The target is a DUF2442 domain-containing protein from Clostridium perfringens.

Target sequence (possibly one domain of the protein): MINNISIYKNYILKIEMNNNEVKYFNVEPYLEFGDFKILKDKNKFKDFEVDELEGINWLNGVLCLSKDTLLKNSYYDD

Starting nanobody, numbered sequentially along the chain: QVQLQESGGGLVQAGGSLRLSCAASGSIPDDIPAGWYRQAPGKQREFVAISSGNFIAYAGSVKGRFTISRDNAKNTVYLQMNSLEPEDTAVYYCNVYKGKVDYWGQGTQVTVSA

Structure prediction before any mutation:
Amino acid sequence: MINNISIYKNYILKIEMNNNEVKYFNVEPYLEFGDFKILKDKNKFKDFEVDELEGINWLNGVLCLSKDTLLKNSYYDD
Amino acid sequence: QVQLQESGGGLVQAGGSLRLSCAASGSIPDDIPAGWYRQAPGKQREFVAISSGNFIAYAGSVKGRFTISRDNAKNTVYLQMNSLEPEDTAVYYCNVYKGKVDYWGQGTQVTVSA
């Protein structure tokens, strides 16, 4: 379903779908919670991997978001 | 002011399951971040799981084995822990982030024997 995940700007992820849809997920509001505060450092925020289940892993798997969380929190740019 | 009380900890053999509960003294609507941390002997406290509306996140070490859920009518946060391993042994703390303040419970001990 997800073809690619990249940084759009600031703390917004751009999610490219296989059906040519593009969605965005603003992570910034969640950077106040626990260990997610670490991602305020933009060098760490951009250093993520997409796992085989199409989720996001930061910090070598210390912080993970599922594909479902990514999609439920994403929006279309209008 | 929020007071949190964890329960459901105990001793379990590896491969087993436990369900932790965290009862809050006040309202914690779904959009109020609530989650779980743990601290093993000799280690720093580490993130386990968090829920805030549609935002649900886990530590990589527990992903696929642990599930966070909430019952907003009961102001309670749960952590379902499956396929437990000895390295999951720790004191588990409930956390709520409300009004820019972190609230913590006293913790509940989870011990997983080989």

Every structure and every effect on binding described here is a computational prediction, and none has been measured.

The first trial is F55H, in the nanobody's CDR2. Against the target, this variant is predicted to perform worse than the starting design. The replacement trades a hydrophobic ring for a smaller, more polar one, but neither version has a reliably modelled position on the target, so there are no contacts to explain the drop. The starting design stays.

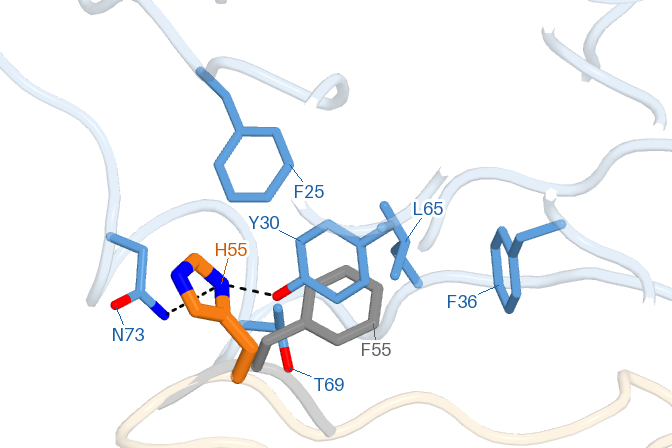
F55H near target Phe25, Tyr30, Phe36 and Leu65, with the old side chain in gray, the new one in orange and the target's residues in blue. The close-ups each come from a single predicted structure, whose polar contacts are dashed; some don't hold up in repeat predictions, and the text doesn't count them.

Following I50Y+S52R, both in CDR2, the target is expected to be bound better than by the starting design. A definite binding mode now appears. Binder Tyr50 lies against target Phe33 and Phe36, while binder Arg52 rests on target Tyr30 and hydrogen-bonds to the backbone of target Pro29. Both side chains plausibly suit this aromatic patch, since arginine's flat guanidinium group can lie against a ring much as another ring can. The trial doesn't separate their contributions, and the pair becomes part of the best design so far.

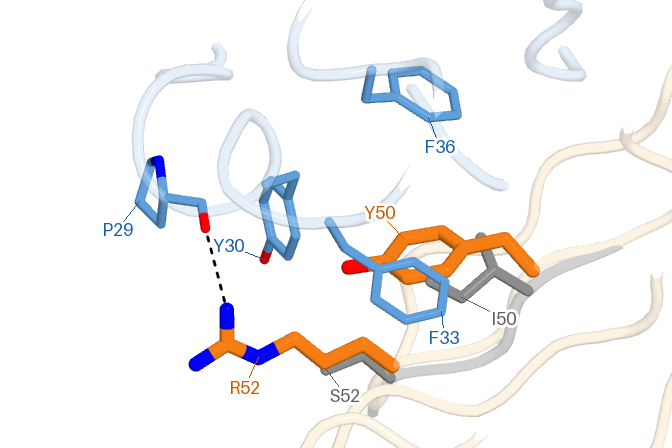
I50Y+S52R with target Pro29, Tyr30, Phe33 and Phe36.

With F55I+Y58F, also in CDR2, the modelled association seems to deteriorate sharply, and both are dropped. Binder Phe55 had been nestled among target Phe25, Tyr30, Phe36 and Leu65, and binder Tyr58 had made a backbone-to-backbone hydrogen bond with target Cys64. The variant can no longer be placed with confidence. Phenylalanine at 58 has the same backbone groups to offer, so the loss of the ring at 55 is the likelier cause, though the missing hydroxyl at 58 could also matter.

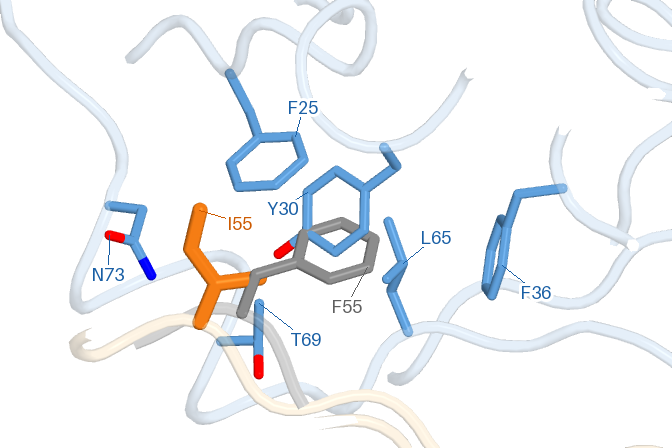
F55I with target Phe25, Tyr30, Phe36 and Leu65.

Against the target, the A34S+Y58Q variant is predicted to perform far better than the best design so far, and both replacements are kept. Their own contacts hardly change: binder residue 34, in CDR1, only grazes target Phe33 either way, and Gln58 keeps the backbone bond to target Cys64. The gains are elsewhere. Binder Tyr37 meets target Asp35, binder Phe47 meets target Phe36, and binder Tyr50 hydrogen-bonds to the backbone of target Tyr30. The nanobody may be seated better, but neither replacement can be credited alone.

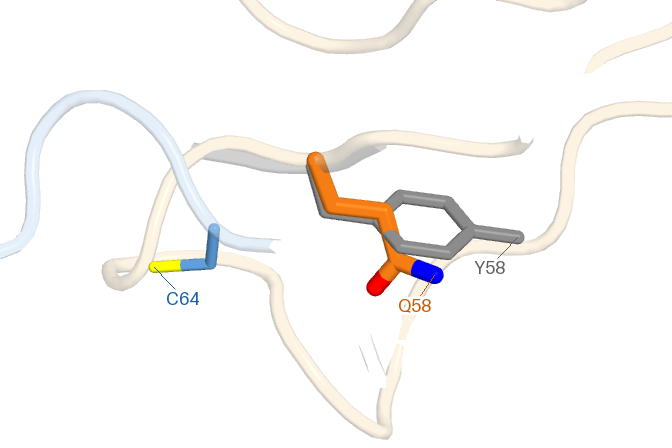
Y58Q with target Cys64.

Following I56L+Q58L in CDR2, the target is expected to be bound far worse than by the best design so far, so neither is kept. The backbone of binder residue 56 still hydrogen-bonds to target Thr69, and that of residue 58 still pairs with target Cys64. The contacts don't explain the loss, although leucine does replace a polar side chain at 58 with a purely hydrophobic one.

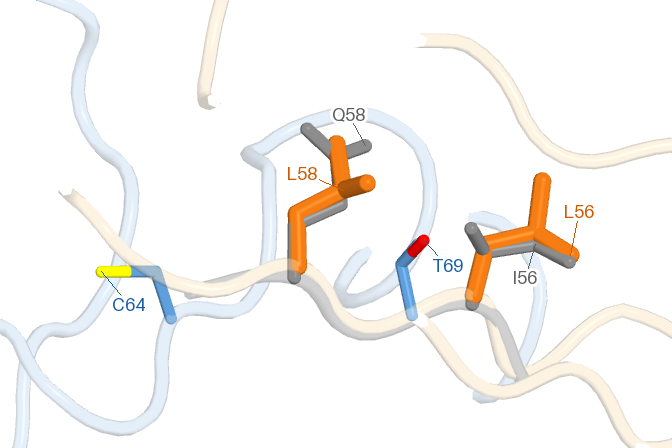
I56L+Q58L with target Cys64 and Thr69.

With F55W+Y97P, the modelled association seems to deteriorate severely, and the pair is discarded. Binder Phe55 had occupied its hydrophobic pocket, and binder Tyr97, in CDR3, had leaned on target Phe33. Afterwards the model finds no convincing arrangement. Tryptophan may be too bulky for the pocket, while proline removes an aromatic ring and restricts the backbone, so either could be responsible.

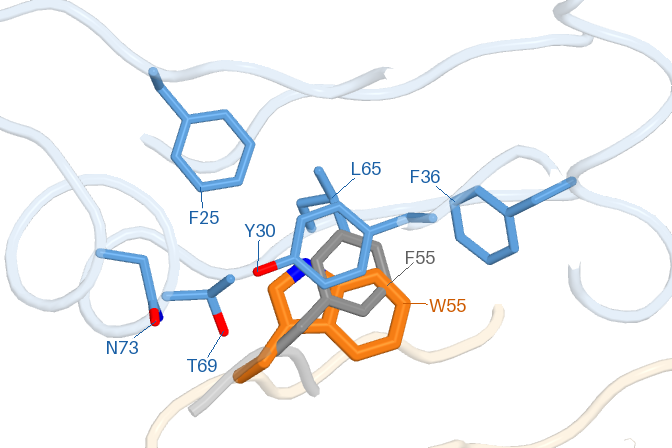
F55W with target Phe25, Tyr30, Phe36 and Leu65.

Against the target, the S34A+Y97F variant is predicted to perform far worse than the best design so far, which stays unchanged. Each replacement removes a hydroxyl. Binder Phe97 still touches target Phe33, but Ala34 loses the faint contact that serine had with it. Binder Asn95 also leaves that ring, and binder Tyr50 loses its bond to the backbone of target Tyr30. One or both hydroxyls may help hold this part of the interface in place.

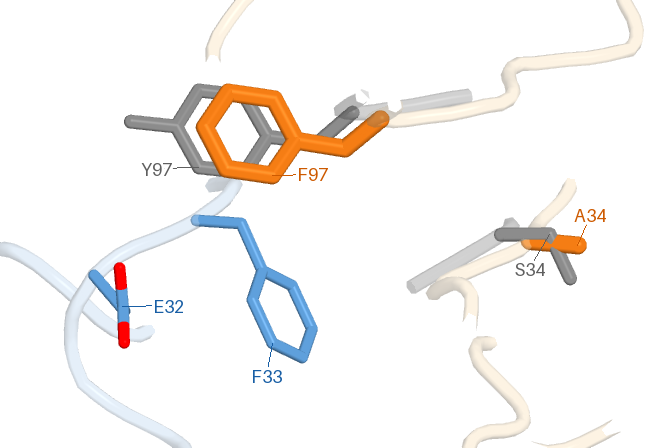
S34A+Y97F with target Glu32 and Phe33.

Following Y50I, which restores the original residue, the target is expected to be bound better than by the best design so far, and the replacement is carried forward. Binder Ile50 touches only target Phe33, giving up tyrosine's contacts with target Tyr30 and Phe36. Binder Tyr37 also lets go of target Asp35, and binder Phe47 of target Phe36. In exchange, binder Arg52 reaches target Phe33, and binder Tyr97 hydrogen-bonds to the backbone of target Glu32. The smaller side chain may let these neighbours settle more closely around target Phe33. In hindsight, Arg52 looks like the useful half of I50Y+S52R, though it was never introduced alone.

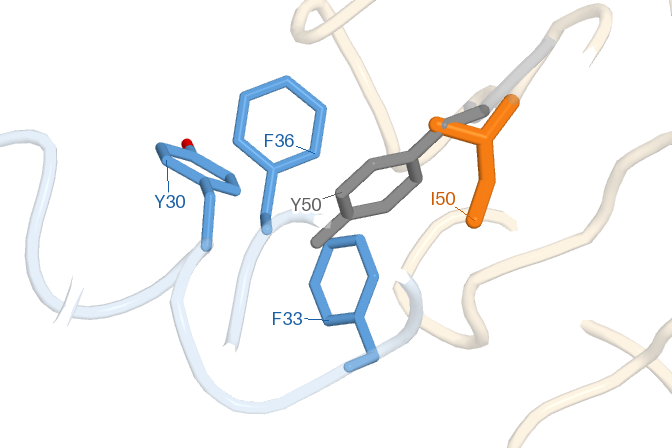
Y50I with target Tyr30, Phe33 and Phe36.

With I50E+Y97P, the modelled association seems to deteriorate badly, and neither is kept. Binder Glu50 leaves target Phe33 and only brushes target Phe36. Binder Pro97 still touches target Phe33 but loses both the hydrogen bond and the close contact with target Glu32, and binder Arg52 comes off target Phe33. A carboxylate is a poor partner for hydrophobic rings, and proline cannot donate a hydrogen bond, so both probably contribute.

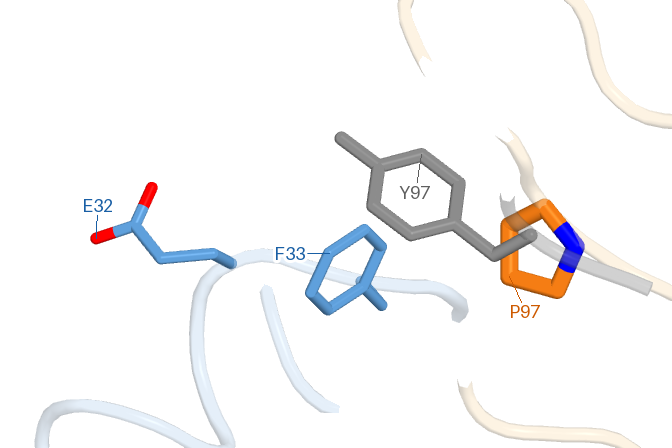
Y97P with target Glu32 and Phe33.

Against the target, the P29G+S34A variant is predicted to perform on par with the best design so far, and it is not adopted. Neither of these binder CDR1 positions has a lasting target contact before or after. Alanine being tolerated at 34 hints that Y97F caused the loss in S34A+Y97F and that Y58Q drove the gain in A34S+Y58Q. The surrounding sequence differs, however, so both remain inferences.

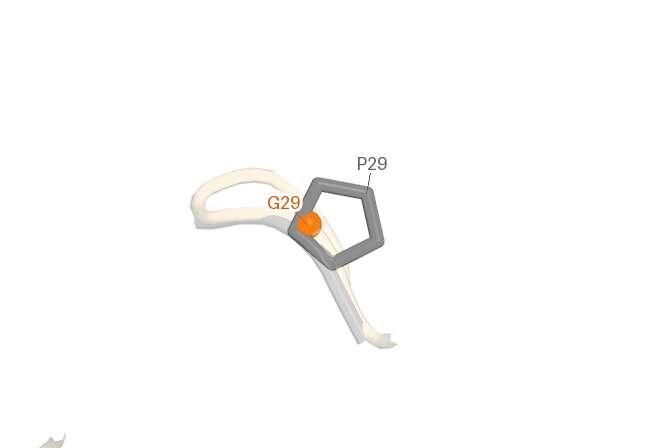
P29G in the binder, with no target residue close enough to be drawn.

Following I56L alone, the target is expected to be bound about as well as by the best design so far, so Ile56 stays. The hydrogen bond to target Thr69 survives, as it comes from the binder's backbone and either side chain can evidently support it. This points to Q58L as the costly half of I56L+Q58L, with the caveat that binder residue 50 has changed since then.

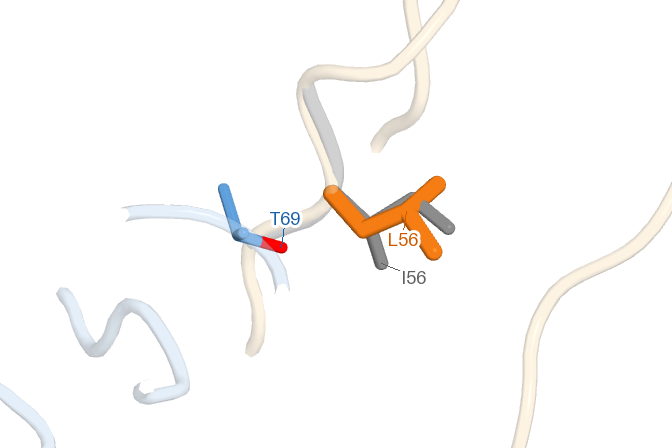
I56L with target Thr69.

With R52G+Y97V, the modelled association seems to deteriorate drastically, and both are dropped. Binder Arg52 had covered target Tyr30 and Phe33, binder Tyr97 had covered target Glu32 and Phe33, and each had hydrogen-bonded to the target's backbone. The variant has no dependable placement. Glycine and valine presumably lack the reach to replace them, though the damage cannot be divided between the two.

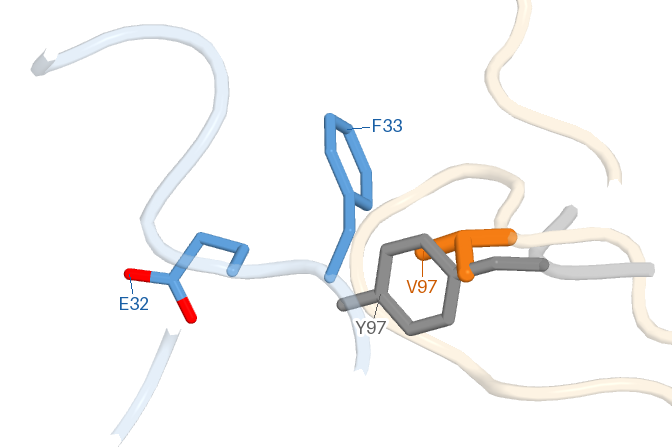
Y97V with target Glu32 and Phe33.

Against the target, the P33F+F55Y variant is predicted to perform far worse than the best design so far, and it is set aside. Binder Pro33, in CDR1, had sat against target Phe33, and binder Phe55 in its usual pocket. The binding mode now becomes uncertain. Tyrosine would push a hydroxyl into largely hydrophobic surroundings, while phenylalanine at 33 adds bulk and removes proline's constraint on the loop. Either could be enough.

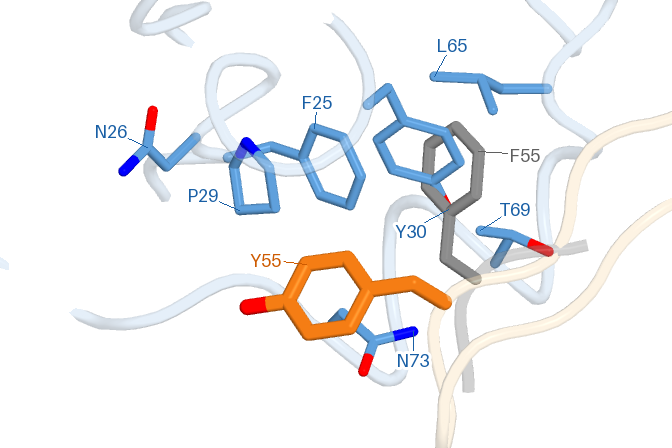
F55Y with target Phe25, Pro29, Tyr30 and Leu65.

Following P33I, the target is expected to be bound far worse than by the best design so far, so proline stays. Binder Ile33 still touches target Phe33, and new contacts even form from binder Ile50, Phe55 and Lys63 to target Phe36, Thr69 and Cys64, respectively. But binder Arg52 loses its hold on target Phe33 and its bond to target Pro29, and binder Tyr97 loses its bond to target Glu32. The compact, rigid proline probably helps those neighbours stay in position.

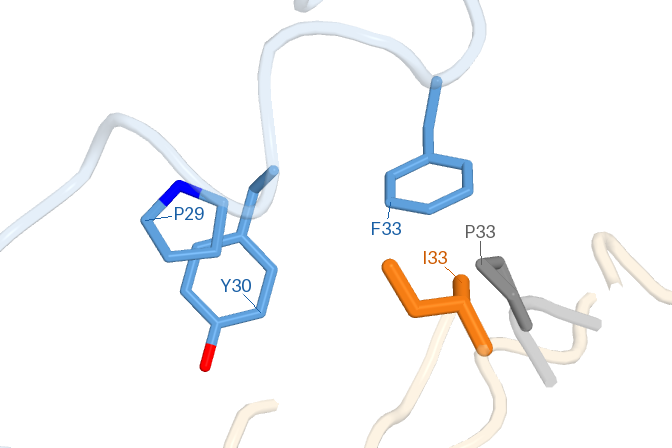
P33I with target Pro29, Tyr30 and Phe33.

With R52Y, the modelled association seems to hold, and arginine is retained. Binder Tyr52 lies against target Tyr30 and Phe33 as arginine did, but without the hydrogen bond to the backbone of target Pro29. This suggests that a large, flat side chain matters more here than the positive charge or that particular bond.

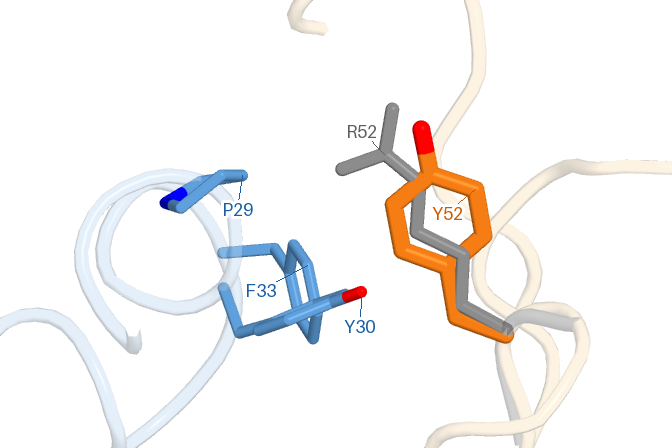
R52Y with target Pro29, Tyr30 and Phe33.

Against the target, the R52K+A57E variant is predicted to perform far worse than the best design so far, and neither replacement is kept. Binder Lys52 keeps the ring contacts but loses the bond to target Pro29. In CDR2, Ala57 had touched target Phe36, whereas Glu57 lies along target Leu65, Ser66 and Thr69 and hydrogen-bonds to the last two. Target Asp35 also gains a salt bridge from binder Arg45, plus contact and a hydrogen bond from binder Tyr37.

Meanwhile, binder Asn54 loses its backbone bond to target Asn73, binder Phe55 leaves target Phe36, and binder Gln58 unpairs from target Cys64. The larger glutamate may pull CDR2 out of alignment, at a cost the new contacts don't repay. R52Y shed the Pro29 bond harmlessly, which casts suspicion on A57E, but lysine lacks a flat face and may share the blame.

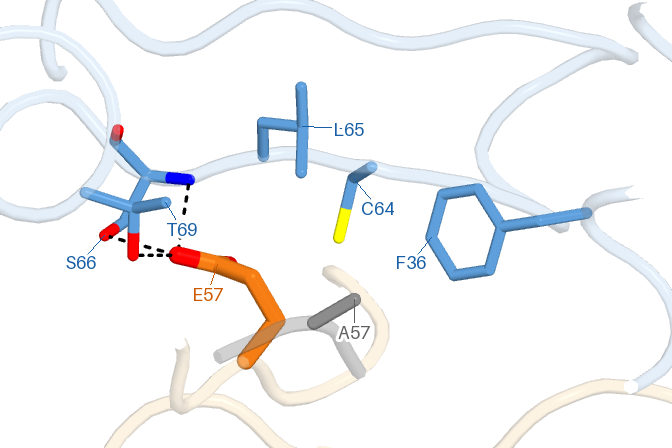
A57E with target Phe36, Cys64, Leu65, Ser66 and Thr69.

The best design overall is the one reached with Y50I. It differs from the start by A34S+S52R+Y58Q, is predicted to bind far better, and has a confidently modelled interface.

Final sequence: QVQLQESGGGLVQAGGSLRLSCAASGSIPDDIPSGWYRQAPGKQREFVAISRGNFIAQAGSVKGRFTISRDNAKNTVYLQMNSLEPEDTAVYYCNVYKGKVDYWGQGTQVTVSA

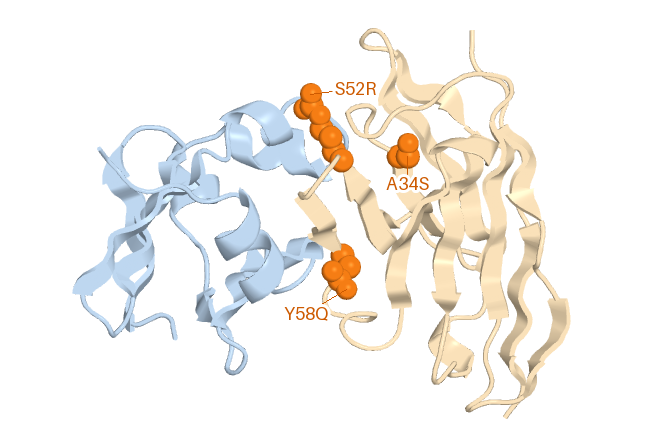
The final complex, with the target in pale blue, the binder in pale orange and the side chains that differ from the start as orange spheres.

For this target, the predictions favor a binder that covers its aromatic patch while keeping CDR2 aligned. Binder Phe55 sits among target Phe25, Tyr30, Phe36 and Leu65, and every variant that changed it fared worse, though most carried a second replacement. Around target Phe33, the favored binder residues are a rigid Pro33, a modest hydrophobic Ile50, a broad arginine or tyrosine at 52, and Tyr97, which also bonds to the backbone of target Glu32.

The backbones of binder residues 54, 56, 58 and 60 bond to target Asn73, Thr69, Cys64 and Gly61, respectively. Along this stretch the predictions favor isoleucine or leucine at 56, a small alanine at 57 and a polar glutamine at 58. In the framework, binder Phe47 rests on target Leu63 and binder Lys63 forms a salt bridge with target Asp51, though neither was varied. Binder positions 29 and 34 appear more forgiving.

The predictions argue against replacing binder Pro33 and, less directly, against acidic side chains at 50 or 57, leucine at 58, and giving up Phe55 or Tyr97. They also caution against chasing extra contacts at the expense of the CDR2 backbone bonds or the fit around target Phe33.